A nanobody against a NifU C-terminal domain protein, mutation by mutation

The target is the NIF system FeS cluster assembly NifU C-terminal domain-containing protein from Gemmatimonadota bacterium, and the binder is a nanobody.

Target sequence: MSVLRRKRSRPQKDVEHHIRLELVEILPILRIEQCAIELQSFDPATGTAVLLIRGGCAECDCSPATFIRGIETQLKLKVSELTAVLATEESSG
Starting nanobody sequence: QVQLQESGGGLVQPGGSLRLSCAASGSIDSIYYLGWYRQPPGKQREWVATIGRLGGTVYADSVKGRFAISRDNAKNTVYLQMNDLKPEDTAVYYCNAEDEDDDSWGQGTQVTVSS

The structures here are models, and every effect on binding comes from a computed score of the interface, not from an experiment.

The first candidate carried glutamate in place of Asp101, in the nanobody's third variable loop (CDR3). It ranked about level with the starting design, which therefore remained the best design so far. Asp101 had only grazed the target's Lys7, and Glu101 made no lasting contact. Both side chains are acidic and differ little in length, so a small effect is unsurprising where so little contact was at stake.

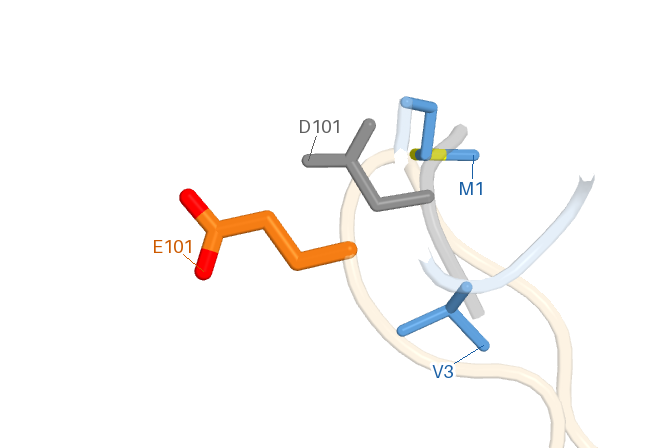
Glutamate (orange) in place of Asp101 (gray), with the old binder laid onto the new pose and target residues Met1 and Val3 in blue. Only one of the repeated predictions is pictured each time, with dashes for its possible hydrogen bonds; only those that persist from model to model count as bonds in the text.

The next candidate put arginine in place of Gly56, in the second variable loop (CDR2). It ranked far worse, and the mutation was dropped. Gly56 had used its backbone to hydrogen-bond the target's Glu25. With arginine there, the model could no longer place the binder with confidence, so there are no new contacts to read. Arginine's charge is opposite to that of Glu25, yet this did not rescue the candidate; the likelier problem is the bulk of the side chain where glycine had none.

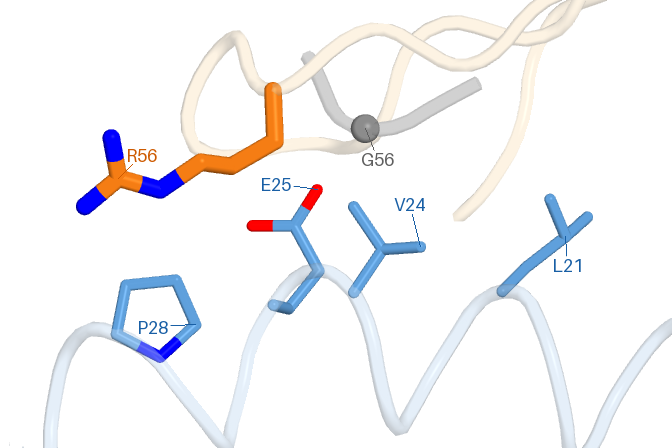
Arginine in place of Gly56, with target residues Leu21, Val24, Glu25 and Pro28.

Two mutations came together next: alanine in place of Gly52 in CDR2, and aspartate in place of Glu100 in CDR3. The pair was computed to be strongly unfavorable, and neither was kept. Gly52 had lightly touched Leu21 and Glu25 of the target, while Glu100 had brushed Lys7, Leu77 and Lys78. The modelled pose became unreliable, and this candidate alone cannot say which mutation was responsible.

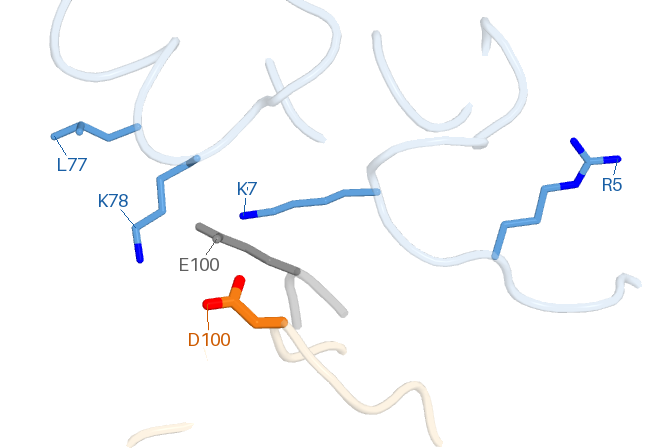
Aspartate in place of Glu100, with target residues Arg5, Lys7, Leu77 and Lys78.

Then came lysine in place of Gly56. This too was predicted to be very harmful, and the best design so far was still the starting one. As with arginine, no trustworthy pose emerged in which to look for the backbone hydrogen bond to Glu25. A second long, positively charged side chain had failed at this glycine, which fits the idea that size matters more here than attraction to Glu25.

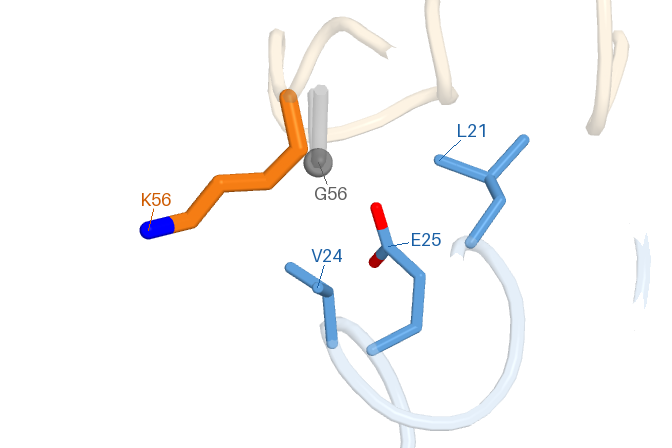
Lysine in place of Gly56, with target residues Leu21, Val24 and Glu25.

Another CDR2 pair followed: leucine in place of Thr50 and asparagine in place of Gly52. It ranked far worse and was set aside. Thr50 had made slight contact with the target's His17 and Leu21, and Gly52 with Leu21 and Glu25. Again the binder could not be placed reliably. Both side chains grew, so crowding is a reasonable suspicion, but the pair does not show where it arose.

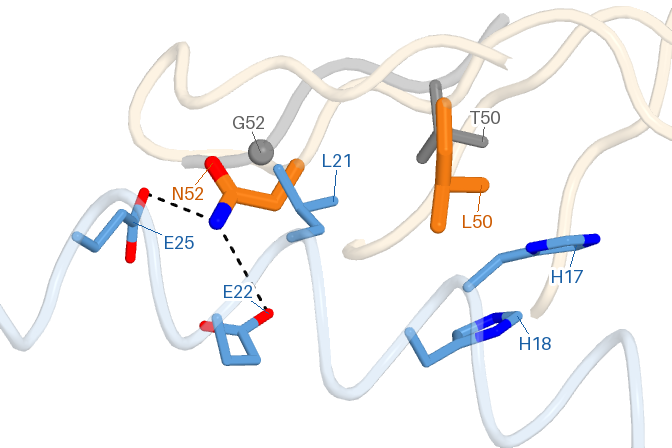
Leucine in place of Thr50 and asparagine in place of Gly52, with target residues His17, His18, Leu21, Glu22 and Glu25.

The next candidate combined valine in place of Leu54 with phenylalanine in place of Gly55, both in CDR2. It was expected to be a much weaker binder, and neither mutation was carried forward. Leu54 and Gly55 had each made a backbone hydrogen bond to Glu25, and Leu54 had also packed against that residue. No dependable pose remained. Phenylalanine is a large replacement for glycine, but the two effects cannot be separated.

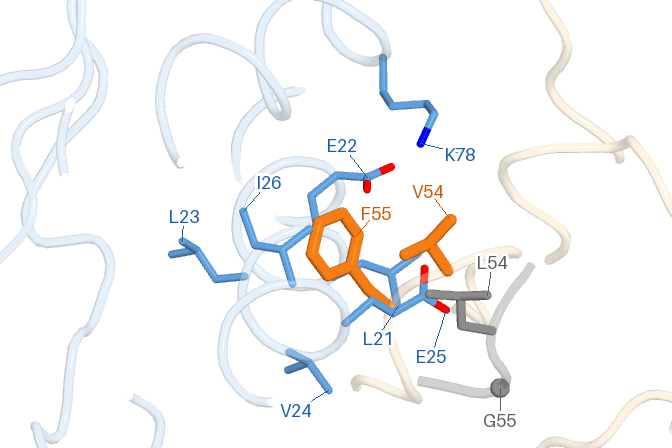
Valine in place of Leu54 and phenylalanine in place of Gly55, with the variant laid onto the earlier design's pose and target residues Leu21, Glu22, Leu23, Val24, Glu25, Ile26 and Lys78.

Phenylalanine in place of Leu54 was then tried alone. It ranked worse, though not drastically so, and Leu54 stayed. Phe54 kept both the backbone hydrogen bond to Glu25 and the packing against it. What disappeared was the neighboring backbone hydrogen bond from the binder's Arg53 to Glu25. Perhaps the bulkier ring shifted the loop slightly, disturbing a neighbor rather than its own contacts.

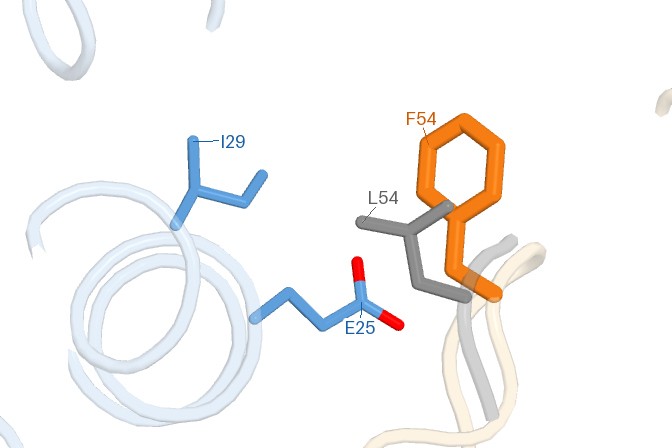
Phenylalanine in place of Leu54, with target residues Glu25 and Ile29.

Valine in place of Thr50 was predicted to be harmless but no improvement, so the best design so far did not change. Threonine had only skimmed His17 and Leu21; valine settled against Leu21, a sensible match of two greasy side chains. The binder's Glu98 also gained a salt bridge with the target's Arg8. Why these additions brought no overall gain is not clear from the contacts.

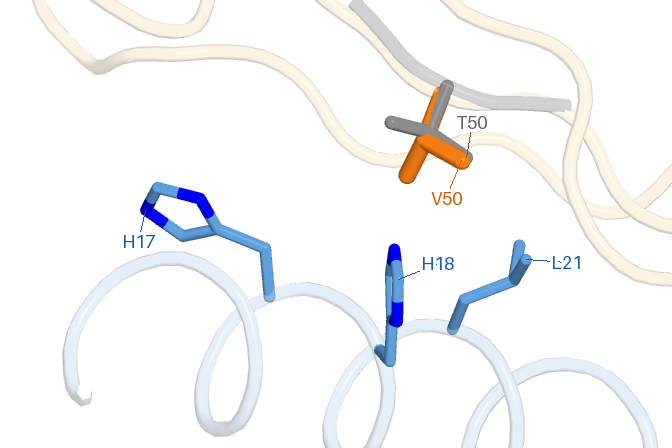
Valine in place of Thr50, with target residues His17, His18 and Leu21.

Serine in place of Gly56 was computed to be unfavorable, but less severely than arginine or lysine, and glycine was retained. Ser56 packed against Glu25 but lost the backbone hydrogen bond that Gly56 had made to it, and the backbone hydrogen bonds from Arg53 and Leu54 went too. New contacts from the binder's Tyr37 to His17 and from Thr50 to Leu21 did not make up for this. Even a small side chain seems to disturb the loop's fit against Glu25.

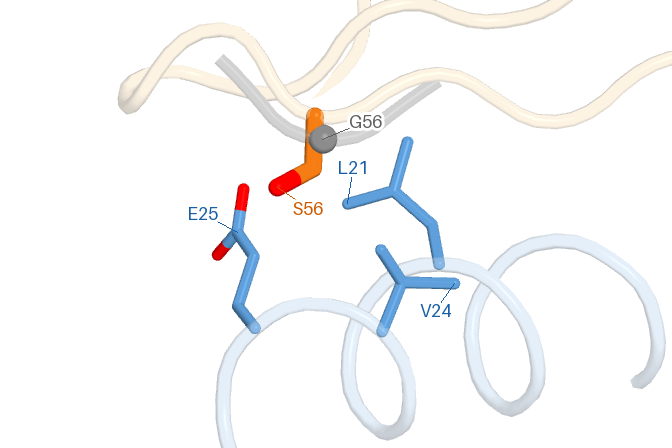
Serine in place of Gly56, with target residues Leu21, Val24 and Glu25.

Attention then returned to CDR3, with tryptophan in place of Asp101 and arginine in place of Asp102. This candidate ranked better and became the best design so far, carrying both mutations forward. Trp101 packed on the target's Val3 and Arg6, where Asp101 had merely grazed Lys7; a broad aromatic side chain offers more surface for such packing. Residue 102 had no lasting target contact before or after, so its share of the gain, if any, is unknown.

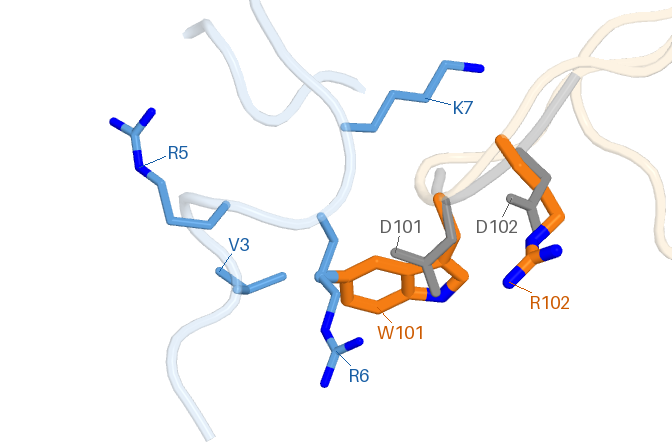
Tryptophan in place of Asp101 and arginine in place of Asp102, with target residues Val3, Arg5, Arg6 and Lys7.

From that design, aspartate in place of Trp101 was paired with glutamate in place of Asp103, while Arg102 stayed. The result was about even, so the best design so far kept Trp101 and Asp103. The packing on Val3 and Arg6 gave way to a glancing touch on Arg5, and residue 103 made no steady contact in either form. The tryptophan's packing may therefore have been worth little, although the second mutation clouds that reading.

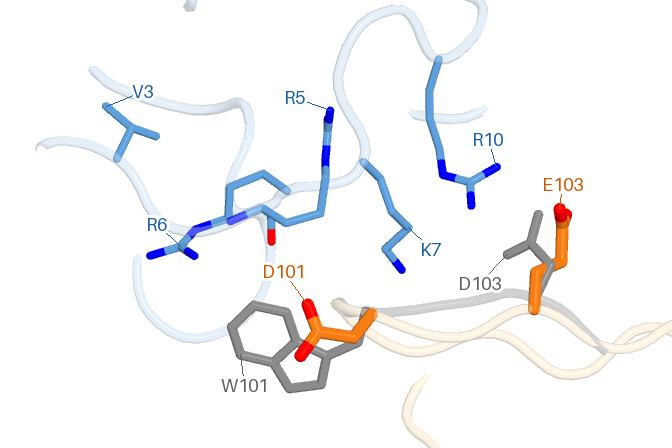
Aspartate in place of Trp101 and glutamate in place of Asp103, with target residues Val3, Arg5, Arg6, Lys7 and Arg10.

The next pair was aspartate in place of Tyr32, in the first variable loop (CDR1), and aspartate in place of Trp101. Overall it was predicted to be neutral, and neither mutation was adopted. Tyr32 had packed on the target's Lys78; Asp32 still did, and added a salt bridge, as opposite charges allow. Meanwhile residue 101 gave up Val3 and Arg6 for a faint touch on Lys7. Gain and loss may have offset each other.

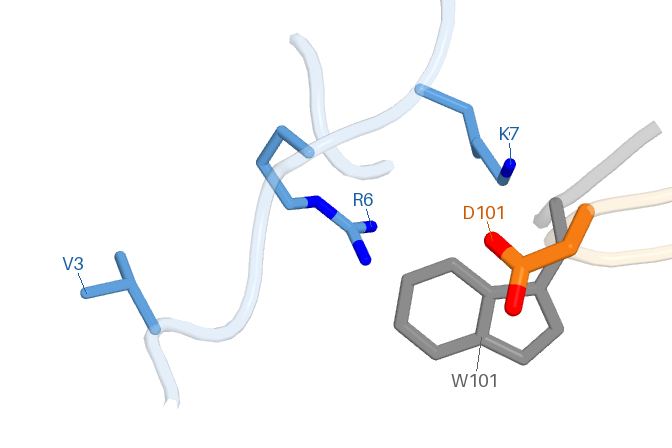
Aspartate in place of Trp101, with target residues Val3, Arg6 and Lys7.

Tyrosine in place of Glu98, in CDR3, was expected to make a stronger binder, and it was carried forward into a new best design so far. Glu98 had formed a salt bridge with the target's Arg10 and packed on His18. Tyr98 exchanged the salt bridge for a hydrogen bond to Arg10 and packed on both residues. Elsewhere, Tyr37 came to pack on Asp14, while Tyr33 lost its hydrogen bond to the backbone of Lys78. The aromatic ring's larger packing surface probably outweighed the lost charge pairing.

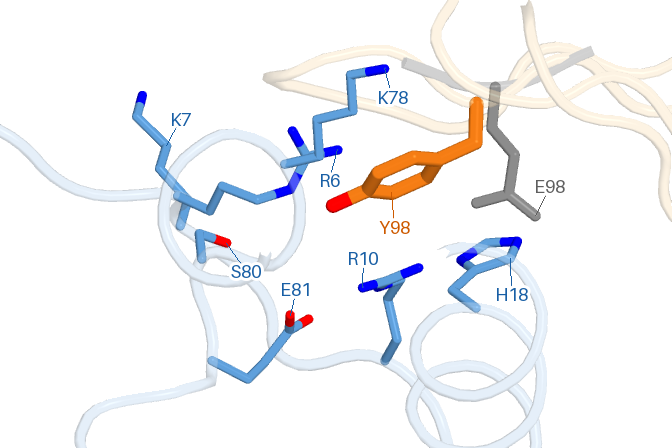
Tyrosine in place of Glu98, with target residues Arg6, Lys7, Arg10, His18, Lys78, Ser80 and Glu81.

Back in CDR2, tyrosine in place of Gly52 was combined with valine in place of Thr57. The candidate ranked far worse, leaving the Tyr98 design in front. Gly52 had lightly met Leu21 and Glu25, and Thr57 had lightly met Leu21 and Val24. No pose could be trusted afterward. The large ring at residue 52 is the more obvious suspect, since valine is close to threonine in size, but the pair does not prove it.

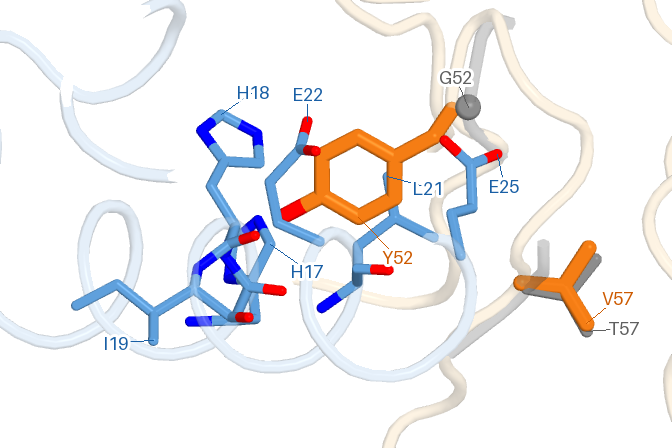
Tyrosine in place of Gly52 and valine in place of Thr57, with the variant laid onto the earlier design's pose and target residues His17, His18, Ile19, Leu21, Glu22 and Glu25.

Aspartate in place of Tyr32 and aspartate in place of Trp101 were now tried again, this time alongside Tyr98. The pair was computed to be favorable, and both mutations entered the best design so far. Asp32 again kept its packing on Lys78 and added a salt bridge. Trp101 had no steady contact in this setting, whereas Asp101 packed on the target's Arg8, made a backbone hydrogen bond to it, and hydrogen-bonded Ser80. With less to lose at residue 101, the swap plausibly paid off here, though the two mutations' shares remain unseparated.

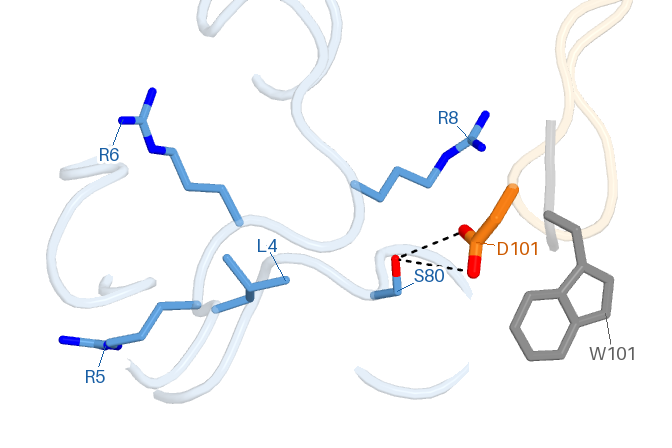
Aspartate in place of Trp101, with target residues Leu4, Arg5, Arg6, Arg8 and Ser80.

The last candidate had isoleucine in place of Thr57 and glutamate in place of Asp101. It ranked about the same, so neither mutation was kept. Ile57 touched Leu21 and Val24 as lightly as threonine had. Glu101 held the hydrogen bond to Ser80 but lost both contacts with Arg8. The contacts do not explain why that loss cost so little.

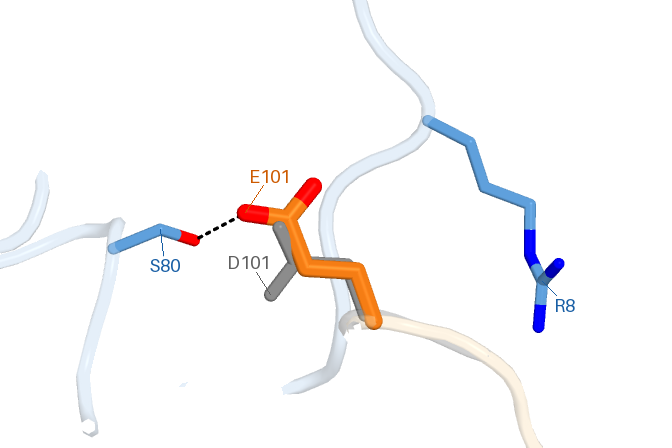
Glutamate in place of Asp101, with target residues Arg8 and Ser80.

The overall best was therefore the design with Asp32, Tyr98 and Asp101, which ranked far better than the starting nanobody. It differs from the start at three positions: aspartate in place of Tyr32, tyrosine in place of Glu98 and arginine in place of Asp102. Residue 101 had returned to its original aspartate.

Final nanobody sequence: QVQLQESGGGLVQPGGSLRLSCAASGSIDSIDYLGWYRQPPGKQREWVATIGRLGGTVYADSVKGRFAISRDNAKNTVYLQMNDLKPEDTAVYYCNAYDEDRDSWGQGTQVTVSS

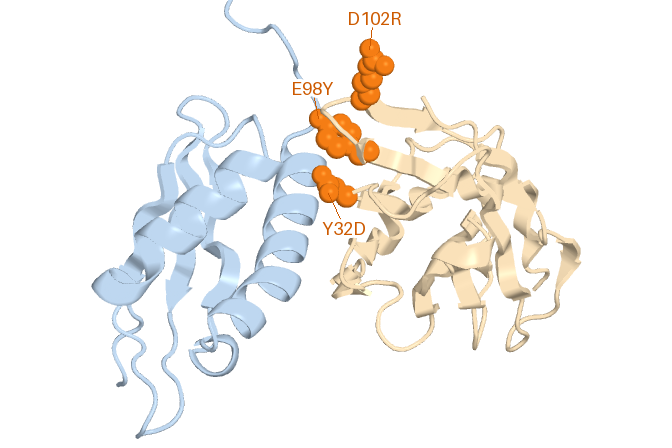
The whole final complex, with the target in pale blue, the binder in pale orange, and the side chains that differ from the start as orange spheres.

What the predictions favor is a binder whose CDR2 lies close along the target's Glu25. Residues 53 to 56 each hydrogen-bond it through their backbones, so the loop's shape matters as much as its side chains. Gly56 should stay glycine: serine was worse, and arginine and lysine far worse. Gly52 is best left alone too, since every candidate that changed it failed badly, though always with a second mutation. Leucine suits residue 54 better than phenylalanine; valine there, and phenylalanine at Gly55, were tested only together and did very poorly. Residue 50 tolerates valine, and residue 57 appears to tolerate isoleucine.

Around this loop, Tyr33 packs on His18, Leu21 and Glu22 and hydrogen-bonds Glu22, Val58 covers Arg20 and Leu21, and Trp47 packs on His17. These were never varied, so keeping them is prudence rather than a tested rule.

The target's basic side favors other chemistry. Residue 98 does better with an aromatic side chain that can also hydrogen-bond, as tyrosine does beside Arg10 and His18. An acidic residue 32 can pair with Lys78, and an acidic residue 101 can reach Ser80, but their joint benefit appeared only once Tyr98 was present. Arg102 entered alongside another mutation and showed no steady contact, so its value remains open. Above all, avoid adding bulk to the CDR2 glycines, and judge CDR3 mutations in the context of their neighbors.